Reading mutations in a minibinder for a thioredoxin family protein

The target, a thioredoxin family protein (or one domain of it) from unclassified Actinomycetota: MKIELLGIPDGRTAALERVVLEALTRLGRTGEAELSRVEDMTAMIARGVRQPPALRVDGVVVCRRRVPTVDEVVAWLGGGEGAGTE

The starting binder, 79 residues long: SDDIDFDENEPDDIDVTKPTTAAAHDATSDILVNRIMKLVAHRAAGKATARSERLLRNNLRKLHQLWRIMNKRMERLEQ

Modelled complex:
Amino acid sequence: MKIELLGIPDGRTAALERVVLEALTRLGRTGEAELSRVEDMTAMIARGVRQPPALRVDGVVVCRRRVPTVDEVVAWLGGGEGAGTE
Amino acid sequence: SDDIDFDENEPDDIDVTKPTTAAAHDATSDILVNRIMKLVAHRAAGKATARSERLLRNNLRKLHQLWRIMNKRMERLEQ
Repeated sequence: MKIELLGIPDGRTAALERVVLEALTRLGRTGEAELSRVEDMTAMIARGVRQPPALRVDGVVVCRRRVPTVDEVVAWLGGGEGAGTE
Repeated sequence: SDDIDFDENEPDDIDVTKPTTAAAHDATSDILVNRIMKLVAHRAAGKATARSERLLRNNLRKLHQLWRIMNKRMERLEQ
């Protein structure tokens, strides 16, 4: 699972990272996720992001222009129900 | 002149500190994003010149400044 944090280096992008890490912890999927930042503005625009911050999961922008709640991210990452049952 | 079919002479007069409302910030951001998309497409077509790359850098700098202004406003609201 590839998670990209799209944003300029600021407090909103840091908050997004904290929310995503907490959501992964709640799902027990921290070890499954490849988490990275996309700070290059042309790369963000190419991914369809016209204003930061944004969250992109496996190539799909799931949130734009705001920092989501932990509950929202849990729903987005856990909606497939593929995690945690080994 | 040496312009590349763009209306690019206008971009250099955008002052990203002048807009004071969320709607004005959004409008200015959209203009800058559209210009950047055109310049990136121009590069991707193999047509980049020193001038078009300078314009791209200048518009990116302006957009970065504007996004920092907009984000700081949003940080206050997200208290």

The target site combines helical residues (Gly11, Arg12, Met41, Thr42, Met44, Ile45) with loops (Ile8 to Asp10, Arg50 to Pro53, Arg65 to Val67). The binder faces it with helices 2 and 3. Every structure and binding outcome here is computed, not measured. Each variant mutates the reference, the best binder so far, and is compared with it.

1. What follows from lysine in place of Leu63 and arginine in place of Trp67, both in helix 3? Prediction: The pair greatly destabilizes the complex and is dropped. Leu63 rests on target Met41, while Trp67 lies against target Ile8, Met41, Met44, Arg50, Gln51 and Pro52. The variant cannot be placed reliably, plausibly because this largely nonpolar patch suits positive charges poorly.

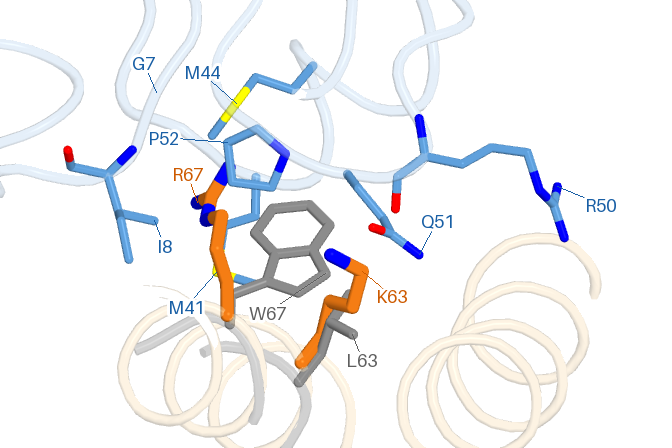
Arginine in place of Trp67 and lysine in place of Leu63 are overlaid on the earlier pose near target Ile8, Met41 and Arg50, with old side chains gray, new ones orange and target residues blue. Here and below, any dashes link polar atoms that lie close in one sampled model; the discussion ignores those that don't recur across predictions.

2. How do tyrosine in place of Ala24 and serine in place of Asn34, in helix 2, compare? Prediction: The variant ranks about level, and the reference stays. Position 24 has no lasting target contact either way. Asn34 hydrogen-bonds to target Arg50, which the shorter serine only grazes, so that bond appears dispensable.

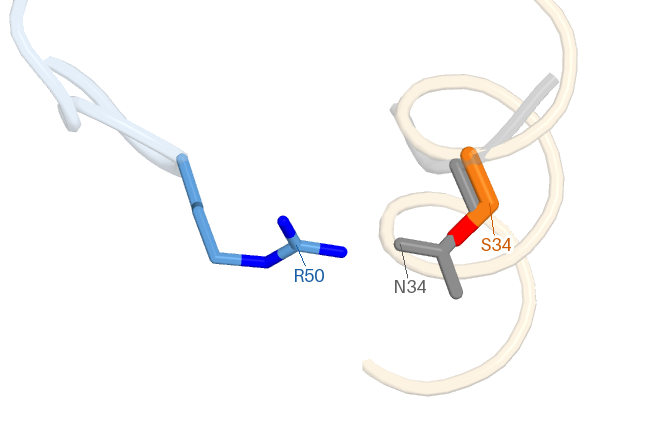
Serine in place of Asn34 is shown with target Arg50.

3. What about threonine in place of Asn34 and, in helix 3, isoleucine in place of Leu60? Prediction: Computed binding hardly moves, so neither is adopted. Threonine also gives up the bond to target Arg50. Isoleucine keeps leucine's contact with target Thr42 and adds target Met41, suggesting that a similarly sized nonpolar side chain can serve here.

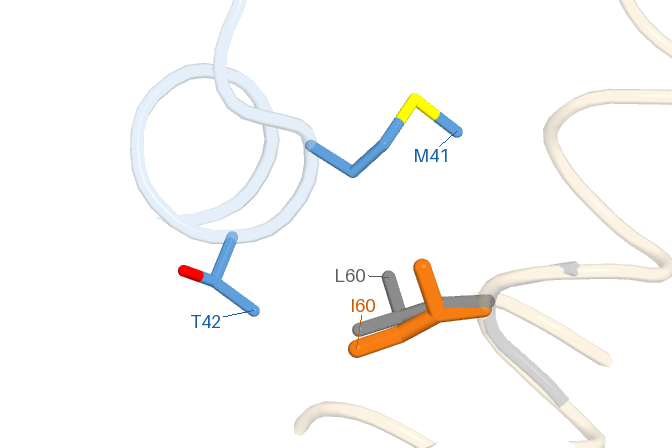
Isoleucine in place of Leu60 is shown with target Met41 and Thr42.

4. How does helix 3 respond to phenylalanine in place of Trp67 and alanine in place of Asn71? Prediction: Computed binding goes down sharply, and the reference stands. The smaller ring loses target Met44 and Gln51, and alanine cannot make asparagine's hydrogen bonds to target Asp10 and Arg12. Binder His64 also leaves target Met41. Lost packing, lost bonds or both could be responsible.

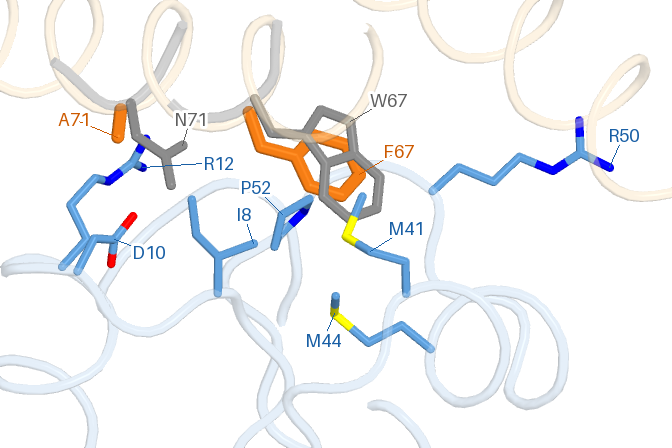
Phenylalanine in place of Trp67 and alanine in place of Asn71 are shown with target Ile8, Asp10, Arg12, Met44 and Arg50.

5. What comes of glutamate in place of both Ile31 and Met37, in helix 2? Prediction: The variant ranks higher and becomes the reference. Position 31 stays clear of the target. Glu37 retains methionine's packing on target Ile45 and adds a salt bridge to target Arg50, while binder Leu60 gains target Met41. The new charge pair is a likely contributor, though it is not tested alone.

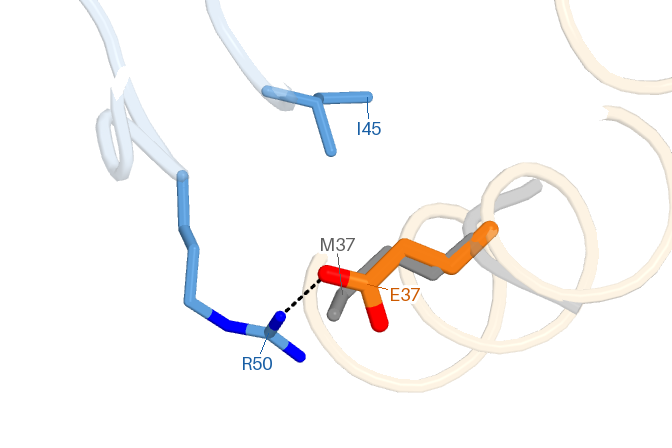
Glutamate in place of Met37 is shown with target Ile45 and Arg50.

6. What is the effect of serine in place of Asp26 (helix 2) and tyrosine in place of Leu60 (helix 3)? Prediction: These mutations are expected to hurt badly and are discarded. Serine keeps a hydrogen bond to target Gln51 but forfeits the salt bridge to target Arg65. Tyrosine adds packing on target Ile45 and a hydrogen bond to target Thr42, yet binder His64 loses target Ile8. The missing charge or the ring's bulk may outweigh those additions.

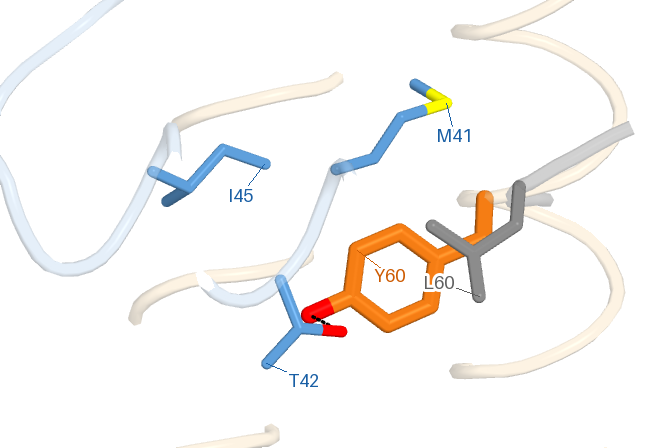
Tyrosine in place of Leu60 is shown with target Met41, Thr42 and Ile45.

7. Where does aspartate in place of both Glu37 and Asn71 leave the binder? Prediction: It is inferior by the score, so the reference holds. Asp37 still pairs with target Arg50 but, being shorter, misses target Ile45. Asp71 gains a salt bridge to target Arg12 while bringing its negative charge close to target Asp10, a repulsion that neutral asparagine avoids.

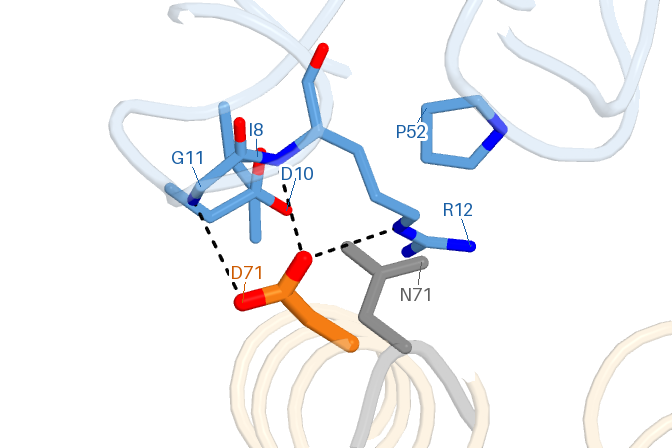
Aspartate in place of Asn71 is shown with target Asp10, Gly11 and Arg12.

8. How do histidine in place of Ser29 (helix 2) and lysine in place of Leu60 fare? Prediction: The variant ranks far lower and is set aside. Serine merely brushes target Arg50 and Gln51, whereas histidine packs against that arginine and bonds to its backbone. Lysine keeps target Met41 but loses target Thr42. Binder Trp67 loses target Arg50, and binder Asp26 and Met70 lose target Gln51, so the larger histidine may be displacing its neighbors.

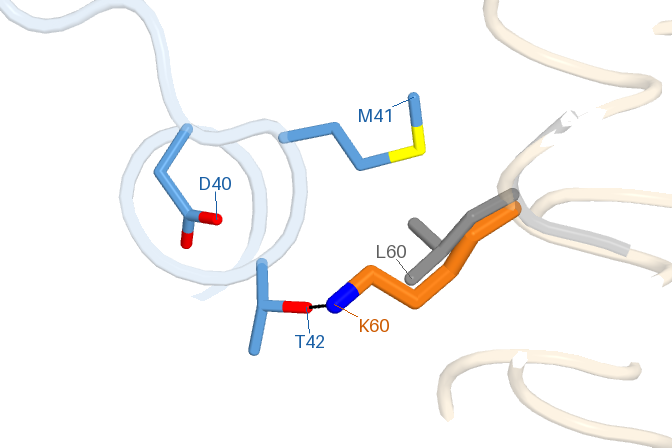
Lysine in place of Leu60 is shown with target Asp40, Met41 and Thr42.

9. What happens with leucine in place of Ser29 and methionine in place of Glu37? Prediction: Computed binding goes down, and both are rejected. Leucine, like serine, only skims the target. Methionine packs on target Ile45 but cannot form the salt bridge to target Arg50, which supports a role for glutamate's charge. Binder Asp26 also loses target Gln51, and binder Val33 loses target Ile45.

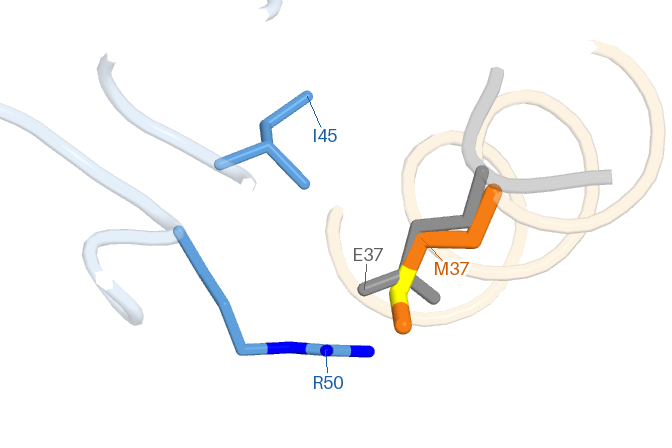
Methionine in place of Glu37 is shown with target Ile45 and Arg50.

10. How does helix 3 take asparagine in place of Leu63 and glutamate in place of Arg68? Prediction: The complex is strongly destabilized, leaving the reference unchanged. In the reference, Leu63 covers target Met41 and Arg68 lightly touches target Ile8; the variant has no dependable pose. Both polar replacements for Leu63 accompany this result, hinting that it should stay nonpolar, although neither comes alone.

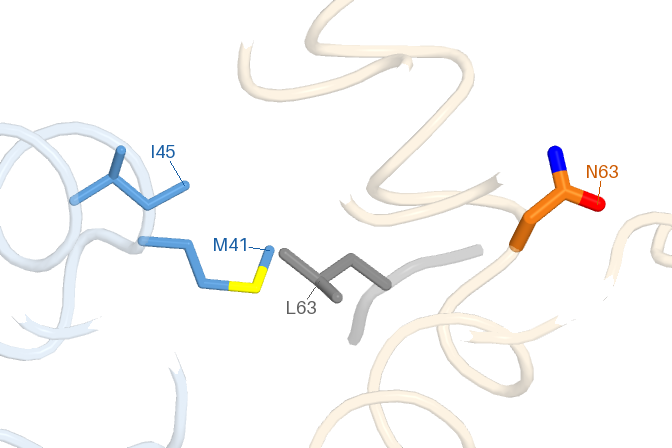
Asparagine in place of Leu63 is overlaid on the earlier pose beside target Met41 and Ile45.

11. What do leucine in place of Met70 and glutamine in place of Glu78, late in helix 3, bring? Prediction: They are expected to hurt and are not kept. Methionine leans on target Gln51, which the shorter leucine scarcely reaches. Neutral glutamine gives up the salt bridge to target Arg12. Either loss could account for the decline.

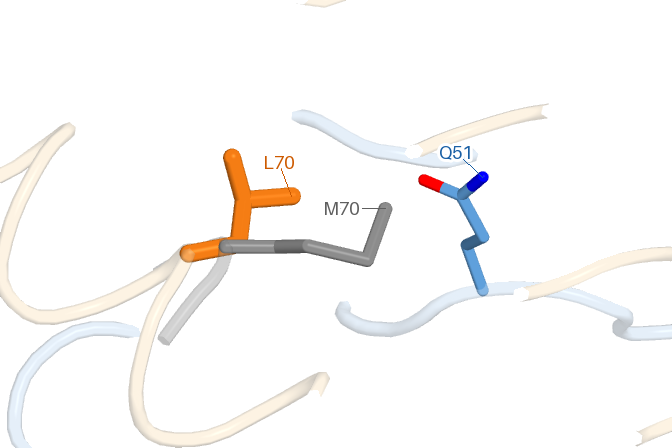
Leucine in place of Met70 is shown with target Gln51.

12. What results from proline in place of Ala22 and glutamine in place of His25, early in helix 2? Prediction: The pair stabilizes the complex, giving a new reference. Neither position holds a target contact before or after. Elsewhere, binder Glu75 gains packing and a backbone hydrogen bond at target Gly11, while nearing the like charge of target Asp10, and binder Met70 leaves target Gln51. The contacts offer no clear explanation.

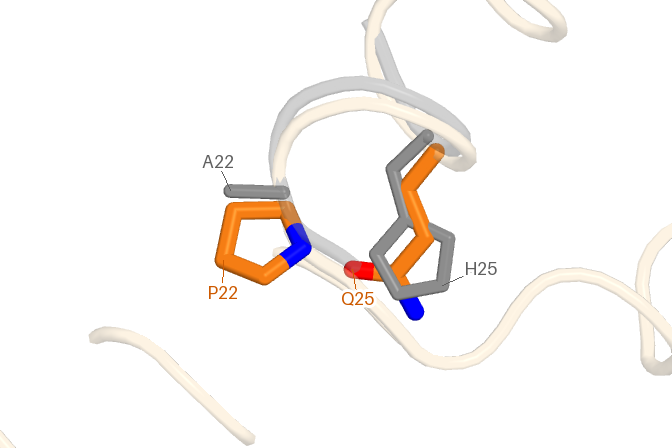
Proline in place of Ala22 and glutamine in place of His25 are shown, with no target residue near enough to draw.

13. How does the binder do with alanine in place of Ser29 and, in helix 3, leucine in place of Gln65? Prediction: The variant is superior by the score and takes over as the reference. Alanine drops serine's faint contacts, and position 65 remains off the interface. Binder Trp67 gains a hydrogen bond to the backbone of target Arg50, while binder Asn71 loses packing on target Asp10. Any benefit seems indirect, perhaps because both new residues favor helices.

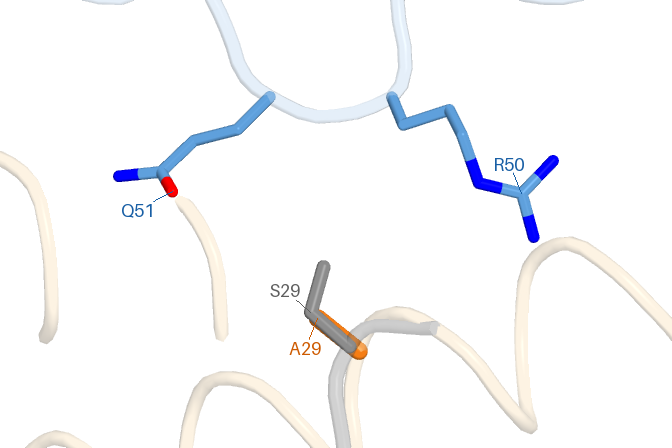
Alanine in place of Ser29 is shown with target Arg50 and Gln51.

14. What follows from isoleucine in place of Met74 and aspartate in place of Glu75, in helix 3? Prediction: The variant ranks much lower, and the reference remains. Isoleucine still packs on target Arg12, but the shorter aspartate loses glutamate's hold on target Gly11 and Arg12. Binder Trp67 also parts from target Arg50, suggesting that the disturbance spreads along the helix.

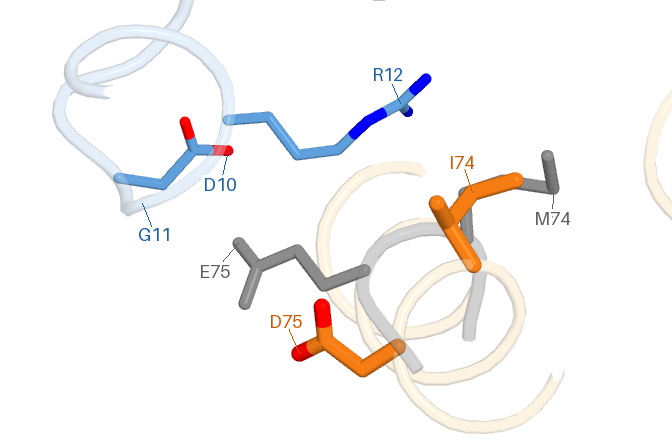
Isoleucine in place of Met74 and aspartate in place of Glu75 are shown with target Asp10, Gly11 and Arg12.

15. What about phenylalanine in place of Asp30 (helix 2) and leucine in place of Met74? Prediction: Computed binding falls, so neither is carried forward. Phenylalanine trades a salt bridge and a backbone hydrogen bond with target Arg50 for packing alone. Leucine preserves the contact with target Arg12, and binder Asn71 gains a bond to target Gln51, making the lost charge the likelier cause.

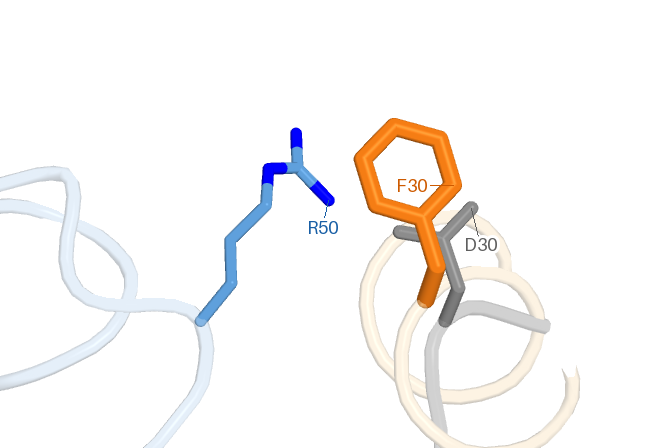
Phenylalanine in place of Asp30 is shown with target Arg50.

16. How do arginine in place of Glu37 and aspartate in place of Glu75 compare? Prediction: They are expected to hurt severely and are left out. Arg37 hardly meets target Ile45 and replaces the partner of target Arg50 with a like charge; binder Asp30 and Asn34 lose hydrogen bonds to that target arginine too. Asp75 forms a salt bridge with target Arg12 this time, but again misses target Gly11.

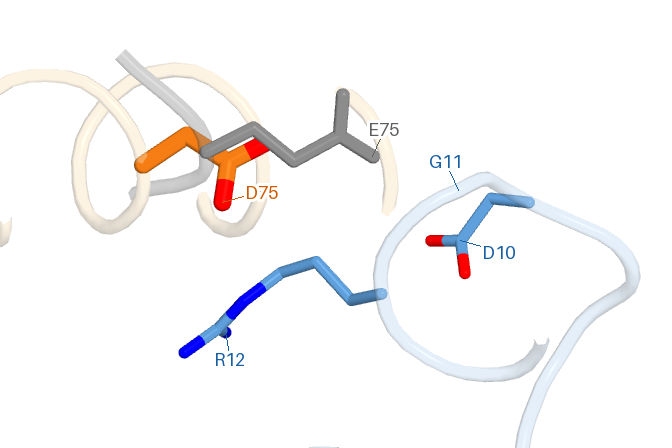
Aspartate in place of Glu75 is shown with target Asp10, Gly11 and Arg12.

The best design is variant 13, which ranks far above the start and has a confidently modelled interface. It carries Pro22, Gln25, Ala29, Glu31, Glu37 and Leu65.

Its sequence: SDDIDFDENEPDDIDVTKPTTPAAQDATADELVNRIEKLVAHRAAGKATARSERLLRNNLRKLHLLWRIMNKRMERLEQ

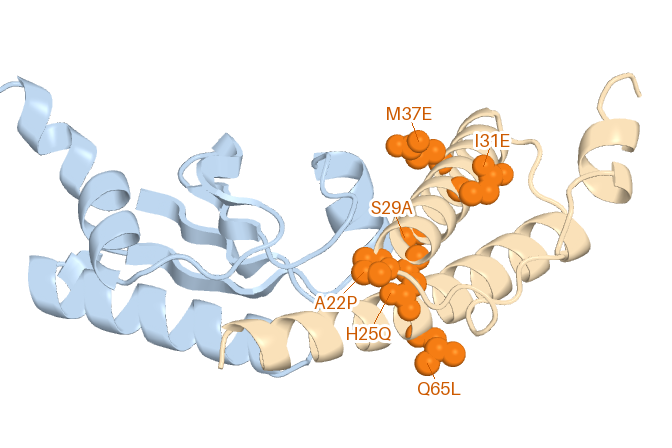
The whole final complex is shown with the target pale blue, the binder pale orange and side chains that differ from the start as orange spheres.

Although paired mutations leave individual effects uncertain, the predictions favor a nonpolar center flanked by acids. On the binder, they favor tryptophan at 67 across the patch around target Ile8, Met41 and Met44, with leucine at 63 and leucine or isoleucine at 60. Target arginines are best met by binder Asp26 (target Arg65), Asp30 and Glu37 (target Arg50), and Glu78 (target Arg12). Neutral asparagine suits binder position 71, beside target Asp10. Reach appears to matter for binder Glu37, Met70 and Glu75, while position 29 does best small and 34 tolerates serine or threonine. The predictions argue against polar or charged residues in the nonpolar center, tyrosine at 60, a positive charge at 37, and shortening the binder's contacting glutamates to aspartate.